Designing an antibody Fv against acylphosphatase

Target, acylphosphatase: MMAVNKVNSVTADFEVFGKVQGVFFRKFTQKKALELGLKGWVMNTAQGTVIGQLQGPSTAVDDMKLWLQKVGSPKSKIEKAAFRNEGNIKCCAFRTFEIRK

Starting antibody Fv: VH: QVQLQQSGPRLVRPSQTLSLTCAISGDSISKLFFSWSWIRQSPSRGLEWLGRTIFYYIVDNDYAVSVKSRITVNPDTSRNQFTLQLNSVTPEDTALYYCAREGLKPGPSSSSDVFYWGQGTLVTVSS VL: QSALTQPASVSGSPGQSITISCTGTSSDGRYFNNFNWYQQHPDKAPKVLLYEVSKLASGVSSRFSGSKSGNTASLTISGLQAEDQADYHCSSTDNNDEEVFGGGTKLTVL

Here is the predicted structure of the unmutated complex.
Amino acid sequence: MMAVNKVNSVTADFEVFGKVQGVFFRKFTQKKALELGLKGWVMNTAQGTVIGQLQGPSTAVDDMKLWLQKVGSPKSKIEKAAFRNEGNIKCCAFRTFEIRK
Amino acid sequence: QVQLQQSGPRLVRPSQTLSLTCAISGDSISKLFFSWSWIRQSPSRGLEWLGRTIFYYIVDNDYAVSVKSRITVNPDTSRNQFTLQLNSVTPEDTALYYCAREGLKPGPSSSSDVFYWGQGTLVTVSS
Amino acid sequence: QSALTQPASVSGSPGQSITISCTGTSSDGRYFNNFNWYQQHPDKAPKVLLYEVSKLASGVSSRFSGSKSGNTASLTISGLQAEDQADYHCSSTDNNDEEVFGGGTKLTVL
């Protein structure tokens, strides 16, 4: 039986609070996620926040979490980012990283 | 100095496609974090944003809901230009059409590099 | 009707200060965080005056200033001059990243 290296993949749900709508936040989130090789989605909420899911290697998810907390889109003002439903996964549920409307 | 030079027909028949071109000089359309828009102006509706193309590693487009079923904005990096195609036009599409560039990043106070408008093209839709 | 409301006209005498308002709708959770202002003389393309609420564009007189309170942006022109007679437009990006323009305000210098 051939040995196979396991890739650690994780999932996290996120919600970002602040001046995060009307500032291209979803487009820059998609760009950053694609740069990191992450799968998932992002959307605006009626409450004025940005939510989504991140899936991929644990290091890439950690980098994305930091970006959502500290960087965001150039015109955004992030008050906080919250993460929930974190855990290990065997395979990603998504083919790409998409903006949902 | 960045300049946006517009070209295209000034008369279009109803049901046909309106096509306009905006040629850029003094900078590259592929420069990251700029938005390239089409905007039109009429006495009855004032200024109306139609759509944009954005360069940031992938080309992405946004279209106004009022026209999104009929509009395409296409960048052409080899010719340093972008185009508007508006299908199935009616007399309600008669307007003065502008192309424009806007920066997506906070800029310095001399941000003339981030706000440019073309000269405008009056397009009449009639039989 | 635009989601950004401006008065149709404003007038003032040379040397006075005037203010033009631009108020966004607050229905359905919309927010208007970033406002631009444009000046348009007859038969000319709009020219940016202010961006990001209060930042002056290159070459624009400091007689123009901008502010914002909630969903309302204001353009103030101090020391009004005859050449300020023009149409003034506000714009903002809505929460779907679409640009919205106000209906415009005609400024008459008396």
């Amino acid at each position: 039986m051939m040995a196979v290296n396991k890739v650690n993949s994780v999932t996290a749900d996120f919600e970002v609070f602040g001046k995060v709508q009307g500032v291209f936040f979803r487009k820059f989130t998609q760009k950053k996620a694609l740069e990191l090789g992450l799968k998932g989605w992002v959307m605006n909420t009626a409450q004025g926040t940005v939510i989504g899911q991140l899936q991929g290697p644990s290091t890439a998810v950690d980098d994305m979490k930091l970006w959502l907390q500290k960087v965001g889109s150039p015109k955004s003002k992030i008050e906080k980012a919250a993460f929930r439903n974190e855990g290990n996964i065997k395979c990603c549920a998504f083919r790409t990283f998409e903006i949902r409307k | 100095q960045v300049q946006l030079q517009q070209s295209g027909p000034r008369l279009v028949r109803p049901s046909q496609t309106l096509s306009l071109t905006c040629a850029i000089s003094g900078d590259s359309i592929s420069k990251l974090f700029f938005s390239w828009s089409w905007i039109r102006q009429s006495p009855s509706r004032g200024l109306e944003w139609l759509g944009r193309t954005i360069f940031y590693y992938i080309v992405d487009n946004d279209y106004a809901v009022s026209v999104k079923s009929r509009i395409t904005v296409n960048p052409d990096t080899s010719r340093n230009q972008f185009t508007l195609q508006l299908n199935s036009v009616t007399p309600e599409d008669t307007a003065l059409y502008y192309c424009a560039r806007e920066g997506l990043k906070p800029g310095p106070s001399s941000s003339s590099d981030v706000f440019y408008w073309g000269q405008g093209t009056l397009v009449t839709v009639s039989s | 009707q635009s989601a950004l409301t401006q008065p149709a006209s404003v007038s003032g005498s040379p040397g006075q200060s005037i203010t033009i308002s631009c108020t966004g709708t607050s229905s359905d959770g919309r927010y208007f965080n970033n406002f631009n202002w444009y000046q348009q003389h007859p038969d000319k393309a709009p020219k940016v005056l202010l961006y990001e609420v209060s930042k002056l564009a290159s070459g624009v007189s400091s007689r123009f200033s901008g502010s914002k309170s909630g969903n309302t942006a204001s353009l103030t022109i101090s020391g009004l001059q005859a050449e300020d007679q023009a149409d003034y437009h506000c714009s903002s990006t809505d929460n779907n990243d679409e640009e919205v323009f106000g209906g415009g305000t005609k400024l008459t210098v008396l």

The site on the target includes a loop from Lys19 to Phe24, a helix bearing Arg26, Lys27, Phe28 and Lys31, the stretch from Asn44 to Gly48, and a loop containing Pro74 and Lys75. Antibody residues are marked VH or VL and numbered sequentially along each chain; unmarked residues belong to the target. All structures here are modeled, so every effect on binding is a prediction and not a measurement.

1. What happens with VL N96D, which replaces a CDR-L3 asparagine that only grazes Arg26 and Asn44? The mutant is predicted to bind better and becomes the best design so far. VL Asp96 forms salt bridges with Arg26 and Lys101, suggesting that a negative charge suits this basic patch. The antibody also shifts: VH Tyr56 gains contact with Phe28 and the backbone of Gly72 and Ser73, while VH Phe33 and VH Ile54 lose some packing.

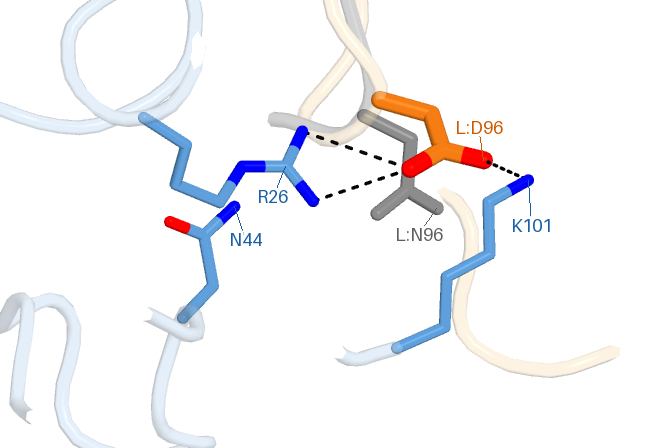
VL N96D beside Arg26, Asn44 and Lys101, with the old side chain in gray, the new one in orange and target residues in blue. These views use one predicted model apiece and draw its polar contacts as dashes; the text follows the consensus of the predictions, so the two can differ.

2. How does VL D97I fare, given that this CDR-L3 aspartate pairs with Arg26, rests against Phe24 and hydrogen-bonds to its backbone? The calculation strongly disfavors it, and the aspartate stays. The mutant cannot be placed reliably on the target. Isoleucine offers neither a charge nor a side-chain hydrogen bond, so the likely cause is the loss of a polar anchor.

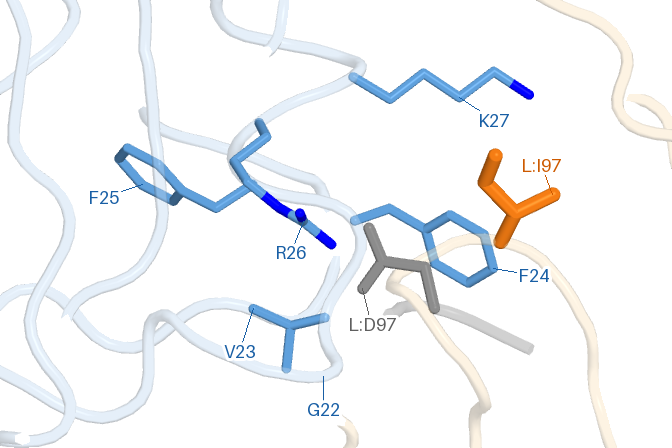
VL D97I laid onto the earlier design's pose, with target residues Gly22 through Lys27.

3. In CDR-H2, VH Tyr56 lies against Phe28 and Gly72 through Pro74, hydrogen-bonding to the backbone of Val71, Gly72 and Ser73. What does VH Y56K do? It is predicted to diminish binding sharply and is set aside. No dependable pose emerges. Lysine lacks the flat ring and hydroxyl of tyrosine, and its positive charge is probably unwelcome on an already basic surface.

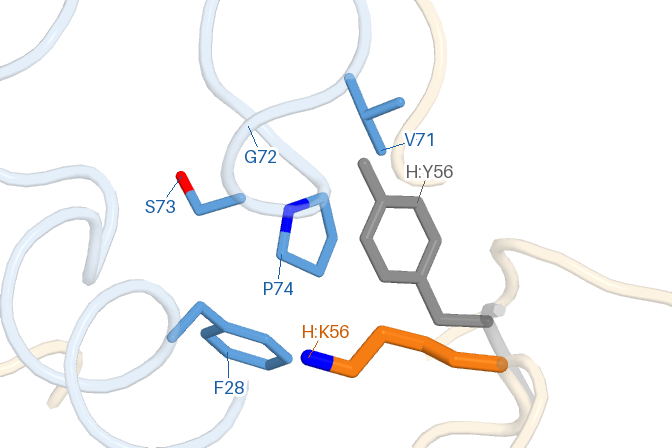
VH Y56K laid onto the earlier design's pose, near Phe28 and Val71 through Pro74.

4. What about VH Y56R, which puts arginine where the same tyrosine meets Phe28 and the Val71 to Pro74 stretch? This mutant is predicted to bind far worse, so tyrosine remains. Its placement is again uncertain. Arginine has a flat end group that can stack and donate hydrogen bonds, but both results suggest that a long, flexible cation is a poor substitute for this neutral ring.

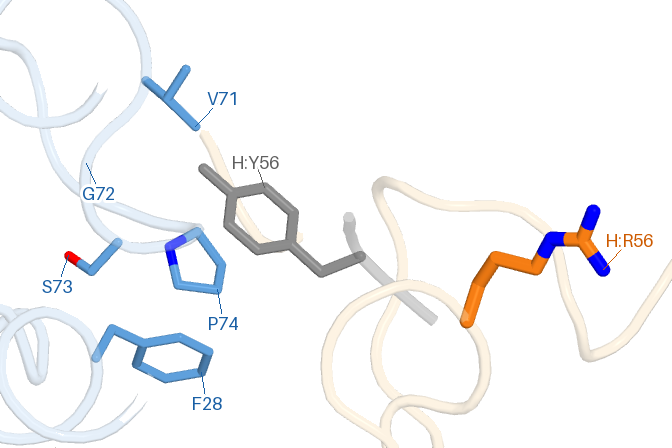
VH Y56R superimposed on the earlier design's pose, with Phe28 and Val71 through Pro74.

5. What comes of pairing VH N61Y, at a CDR-H2 asparagine that brushes Lys27, with VH D113G, at a CDR-H3 aspartate lacking any steady target contact? The pair underperforms in silico and is dropped. VH Tyr61 makes a backbone hydrogen bond with Lys27 and VH Gly113 lightly touches Lys75, but a salt bridge between VL Glu52 and Lys77 disappears. Removing a negative charge or loosening CDR-H3 could be responsible, though the two replacements cannot be judged separately.

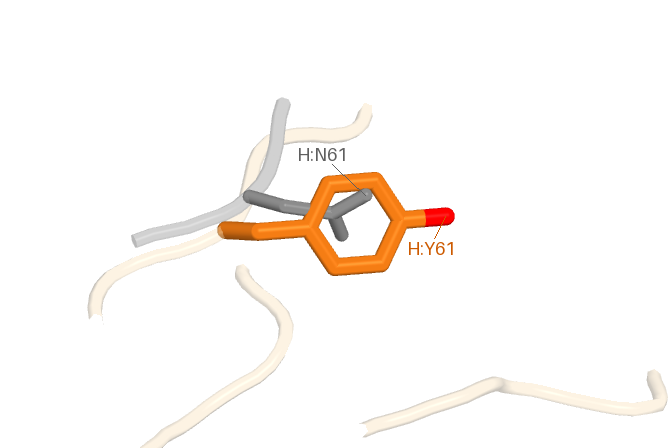
VH N61Y, with no target residue close enough to be drawn.

6. Does anything change with VH R52N, at a CDR-H2 arginine that just reaches Phe24? Predicted binding is about the same, and the best design so far keeps its arginine. VH Asn52 has no lasting contact with the target, and hydrogen bonds from VH Tyr56 to Ser73 and from VH Lys105 to Pro74 are lost. The arginine seems to contribute little in this pose.

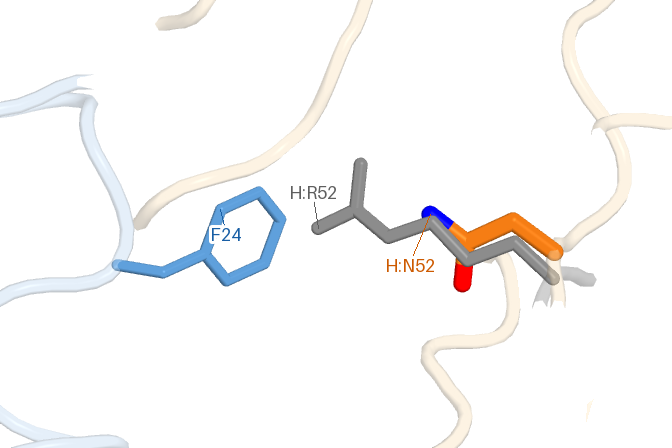
VH R52N next to the target's Phe24.

7. VH Ile54, also in CDR-H2, makes only glancing contact with Phe28. What is the effect of VH I54K? It is expected to hurt binding badly and is not kept. The mutant has no trustworthy pose, and losing so light a contact hardly explains the result. One possibility is that lysine brings a positive charge too near Lys27 and Lys31.

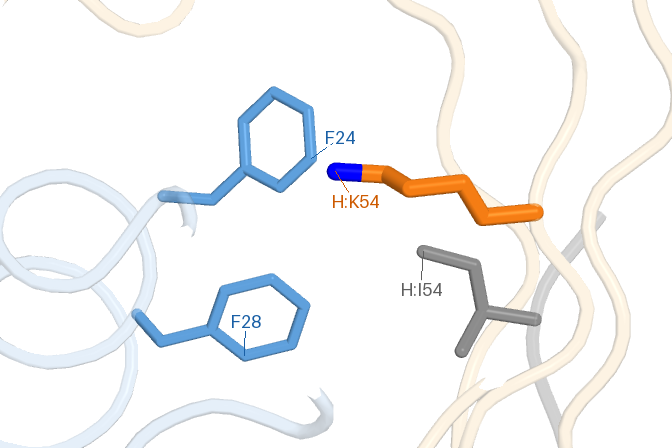
VH I54K with the target's Phe24 and Phe28.

8. How do VH L104Y and VL T93N fare together, when the CDR-H3 leucine sits against Pro74 and Lys75 and the CDR-L3 threonine against Gly22? The mutant is predicted to bind much worse, and both original residues stay. No reliable complex is obtained. Tyrosine may be too bulky, or asparagine may fit less snugly than threonine, but either replacement could be at fault.

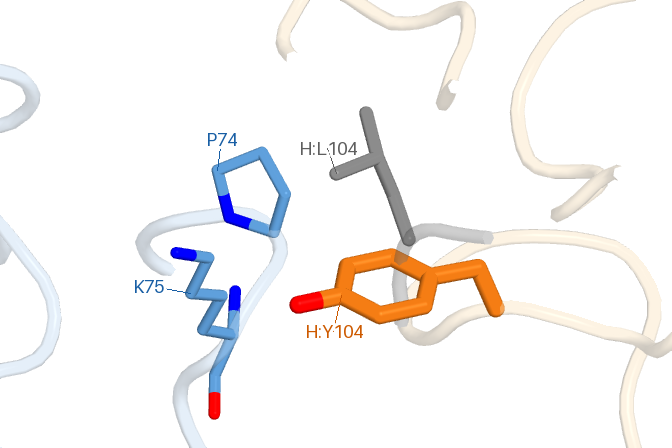
VH L104Y beside Pro74 and Lys75.

9. VH Asn61 skims Lys27, while VH Lys105 in CDR-H3 lies along Pro74 and Ser76, hydrogen-bonding to Ser76 and to the backbone of Val71, Ser73 and Pro74. What follows from VH N61F with VH K105R? The combination is heavily disfavored by the calculation and is discarded. Its pose is too uncertain to show new contacts. Arginine preserves the charge, but its broader tip may not fit the lysine's hydrogen-bond network; the new phenylalanine could also be responsible.

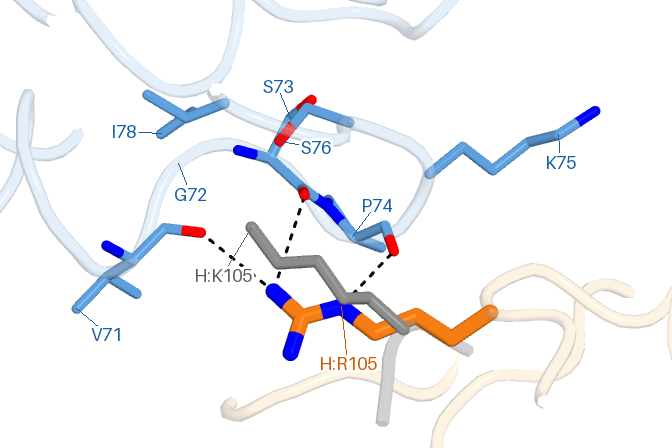
VH K105R with Val71 through Ser76 and Ile78.

10. What does VL N95S do to a CDR-L3 position whose backbone hydrogen-bonds to Arg26 and Asn44? It is predicted to boost binding and joins VL N96D in the best design so far. VL Ser95 keeps those bonds and adds packing and a hydrogen bond with Gln21, perhaps because the shorter side chain fits more closely. The antibody shifts as well: VH Phe33 meets Phe28 and Lys31, VH Ile54 meets Phe24, and VH Tyr56 gives up Phe28 and its bonds to Gly72 and Ser73.

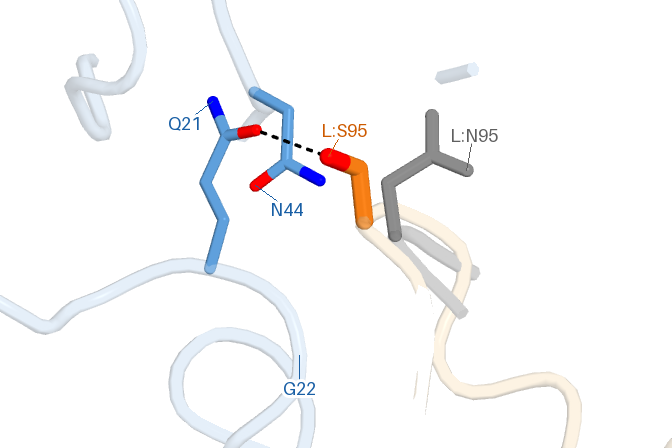
VL N95S with Gln21, Gly22 and Asn44.

11. VH Ile58 in CDR-H2 has no regular partner on the target, whereas VL Tyr31 in CDR-L1 leans on Gln47 and Gly48 and hydrogen-bonds to the backbone of Ala46 and Gln47. What if VH I58Y and VL Y31I are made together? The mutant underperforms by a wide margin in silico and is not adopted. VH Tyr58 reaches Phe28 and Lys31, while VL Ile31 only brushes Gln21 and Gly48. In the altered pose, VH Phe33 and VH Ile54 lose packing and VH Arg52 approaches the like-charged Lys75. Either the lost VL hydrogen bonds or the added VH bulk could explain the result.

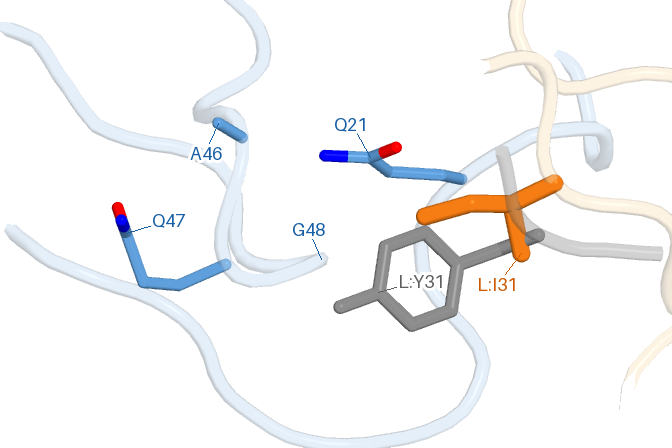
VL Y31I near Gln21, Ala46, Gln47 and Gly48.

12. How does VL T93F compare with the threonine that now touches both Gly22 and Phe24? It is expected to hurt binding, so threonine is retained. VL Phe93 keeps Gly22 but loses Phe24. The antibody moves, gaining a salt bridge from VH Asp60 to Lys31 while VH Phe33 leaves Phe28 and Lys31. The ring is probably too large to sit against this loop without displacing other contacts.

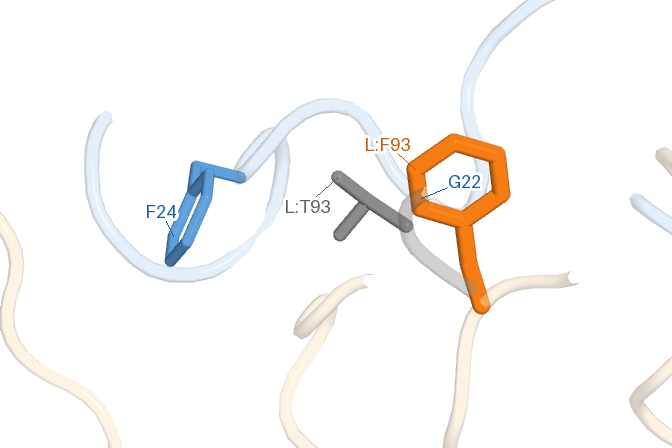
VL T93F beside Gly22 and Phe24.

13. With VH Ile54 now resting on Phe24 and Lys27, what does VH I54M bring? Computed binding is essentially unchanged, and isoleucine stays. VH Met54 still contacts Phe24. Elsewhere, VL Asn34 gains Lys19, while VH Leu104 loses Phe28 and VL Thr93 loses Phe24. The position appears to tolerate another hydrophobic residue better than a positive charge, although lysine was tested against a design in a different pose.

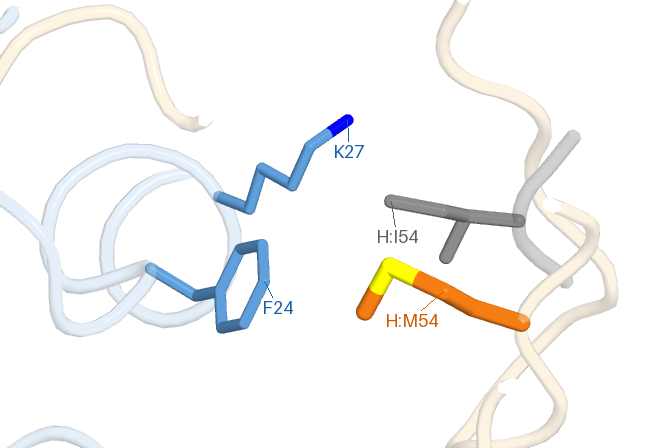
VH I54M with Phe24 and Lys27.

14. What results from VH S35L, at a CDR-H1 serine with no consistent target contact, together with VH K105I, at a lysine now resting on Pro74? The pair is favored by the calculation, and both replacements enter the best design so far. VH Leu35 reaches Phe24 and VH Ile105 settles against Phe28. VH Tyr56 gains Gln30, although it and VH Tyr57 lose Lys31, and VH Ile54 loses Phe24. Covering the two aromatic rings with aliphatic side chains plausibly helps, but neither replacement can be credited alone.

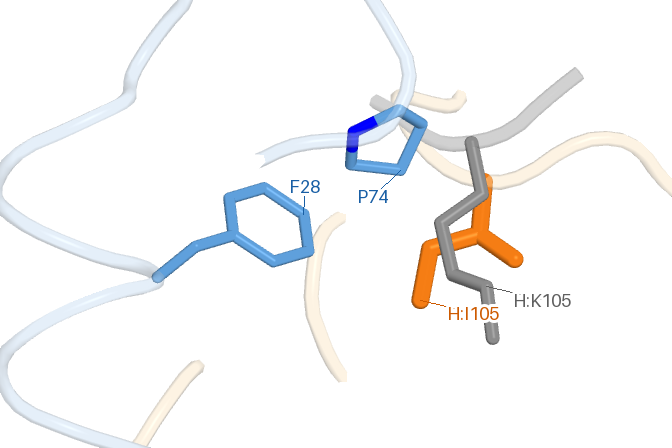
VH K105I with Phe28 and Pro74.

15. What does VH I58Y do by itself, at an isoleucine that still makes no steady contact? It is predicted to diminish binding greatly and is left out. VH Tyr58 touches Lys31, but VH Tyr56 loses its packing with Gln30 and VH Ile105 loses Phe28. The larger ring may disturb more useful contacts. It could also account for the result of mutant 11, leaving the effect of VL Y31I unresolved.

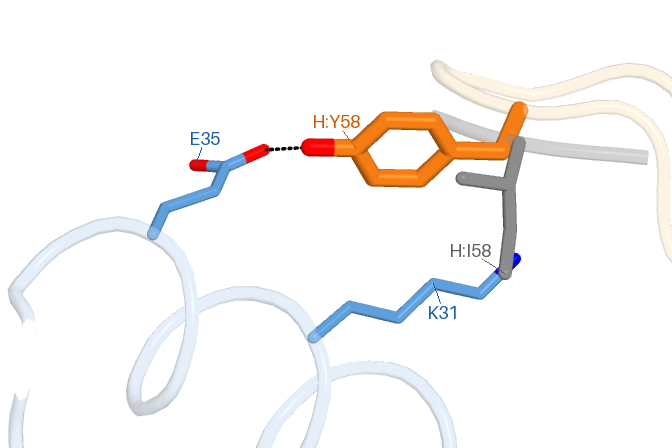
VH I58Y near Lys31 and Glu35, with the old binder laid onto the new pose.

16. What happens when VH Y57G removes a CDR-H2 ring that lies against Leu34? The mutant performs about equally in silico, and the tyrosine is kept. VH Gly57 scarcely reaches Lys31. VH Tyr56 picks up Phe28 and Lys31 but loses its hydrogen bond to Gln30, among other exchanges nearby. These gains and losses may cancel, suggesting that the contact with Leu34 is dispensable.

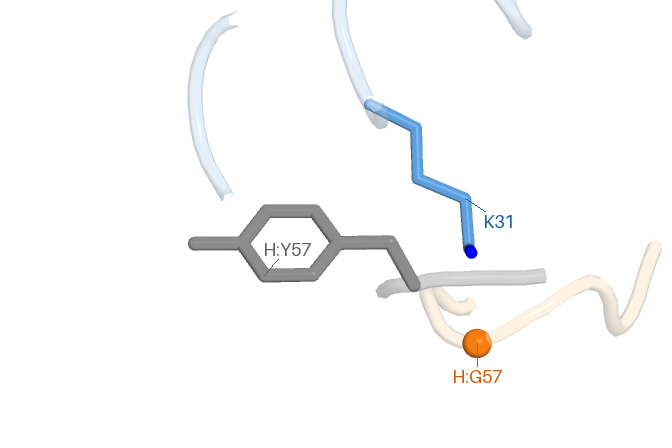
VH Y57G near Lys31, with the old binder laid onto the new pose.

The best design overall is mutant 14, which carries VH S35L, VH K105I, VL N95S and VL N96D. It is predicted to bind far better than the starting antibody, with moderate confidence in the modeled interface.

Final antibody Fv: VH: QVQLQQSGPRLVRPSQTLSLTCAISGDSISKLFFLWSWIRQSPSRGLEWLGRTIFYYIVDNDYAVSVKSRITVNPDTSRNQFTLQLNSVTPEDTALYYCAREGLIPGPSSSSDVFYWGQGTLVTVSS VL: QSALTQPASVSGSPGQSITISCTGTSSDGRYFNNFNWYQQHPDKAPKVLLYEVSKLASGVSSRFSGSKSGNTASLTISGLQAEDQADYHCSSTDSDDEEVFGGGTKLTVL

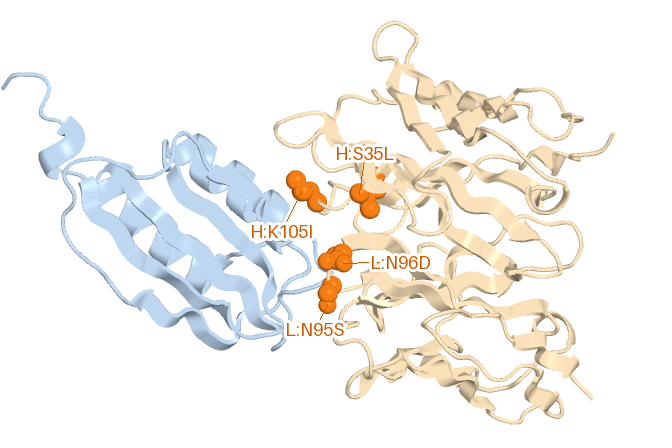
The whole final complex, with the target in pale blue, the binder in pale orange and side chains that differ from the start as orange spheres.

What does this target want from a binder? The predictions favor hydrophobic cover for Phe24 and Phe28, supplied by the ring of VH Phe33 and the aliphatic VH Leu35, VH Leu104 and VH Ile105. Beside them, VH position 56 does much better with tyrosine than with a cation, and VH position 54 accepts isoleucine or methionine. VH Arg52 and VH Tyr57 appear replaceable.

Around that core, the favored design meets basic residues with acidic ones. VL Asp97 is the clearest case, pairing with Arg26 and hydrogen-bonding to the backbone from Gly22 to Phe24. VH Asp60 and VH Asp62 pair with Lys27, and VH Glu102 and VL Glu52 with Lys75, though none of these was varied. Aspartate is also favored at VL position 96, even though its salt bridges are not among the final contacts. Against Gln21 and Gly22, the predictions prefer small polar side chains, as in VL Ser95 and VL Thr93.

The predictions argue against positive charge at VH positions 54 and 56, bulky rings at VH position 58 and VL position 93, and a hydrophobic replacement for VL Asp97.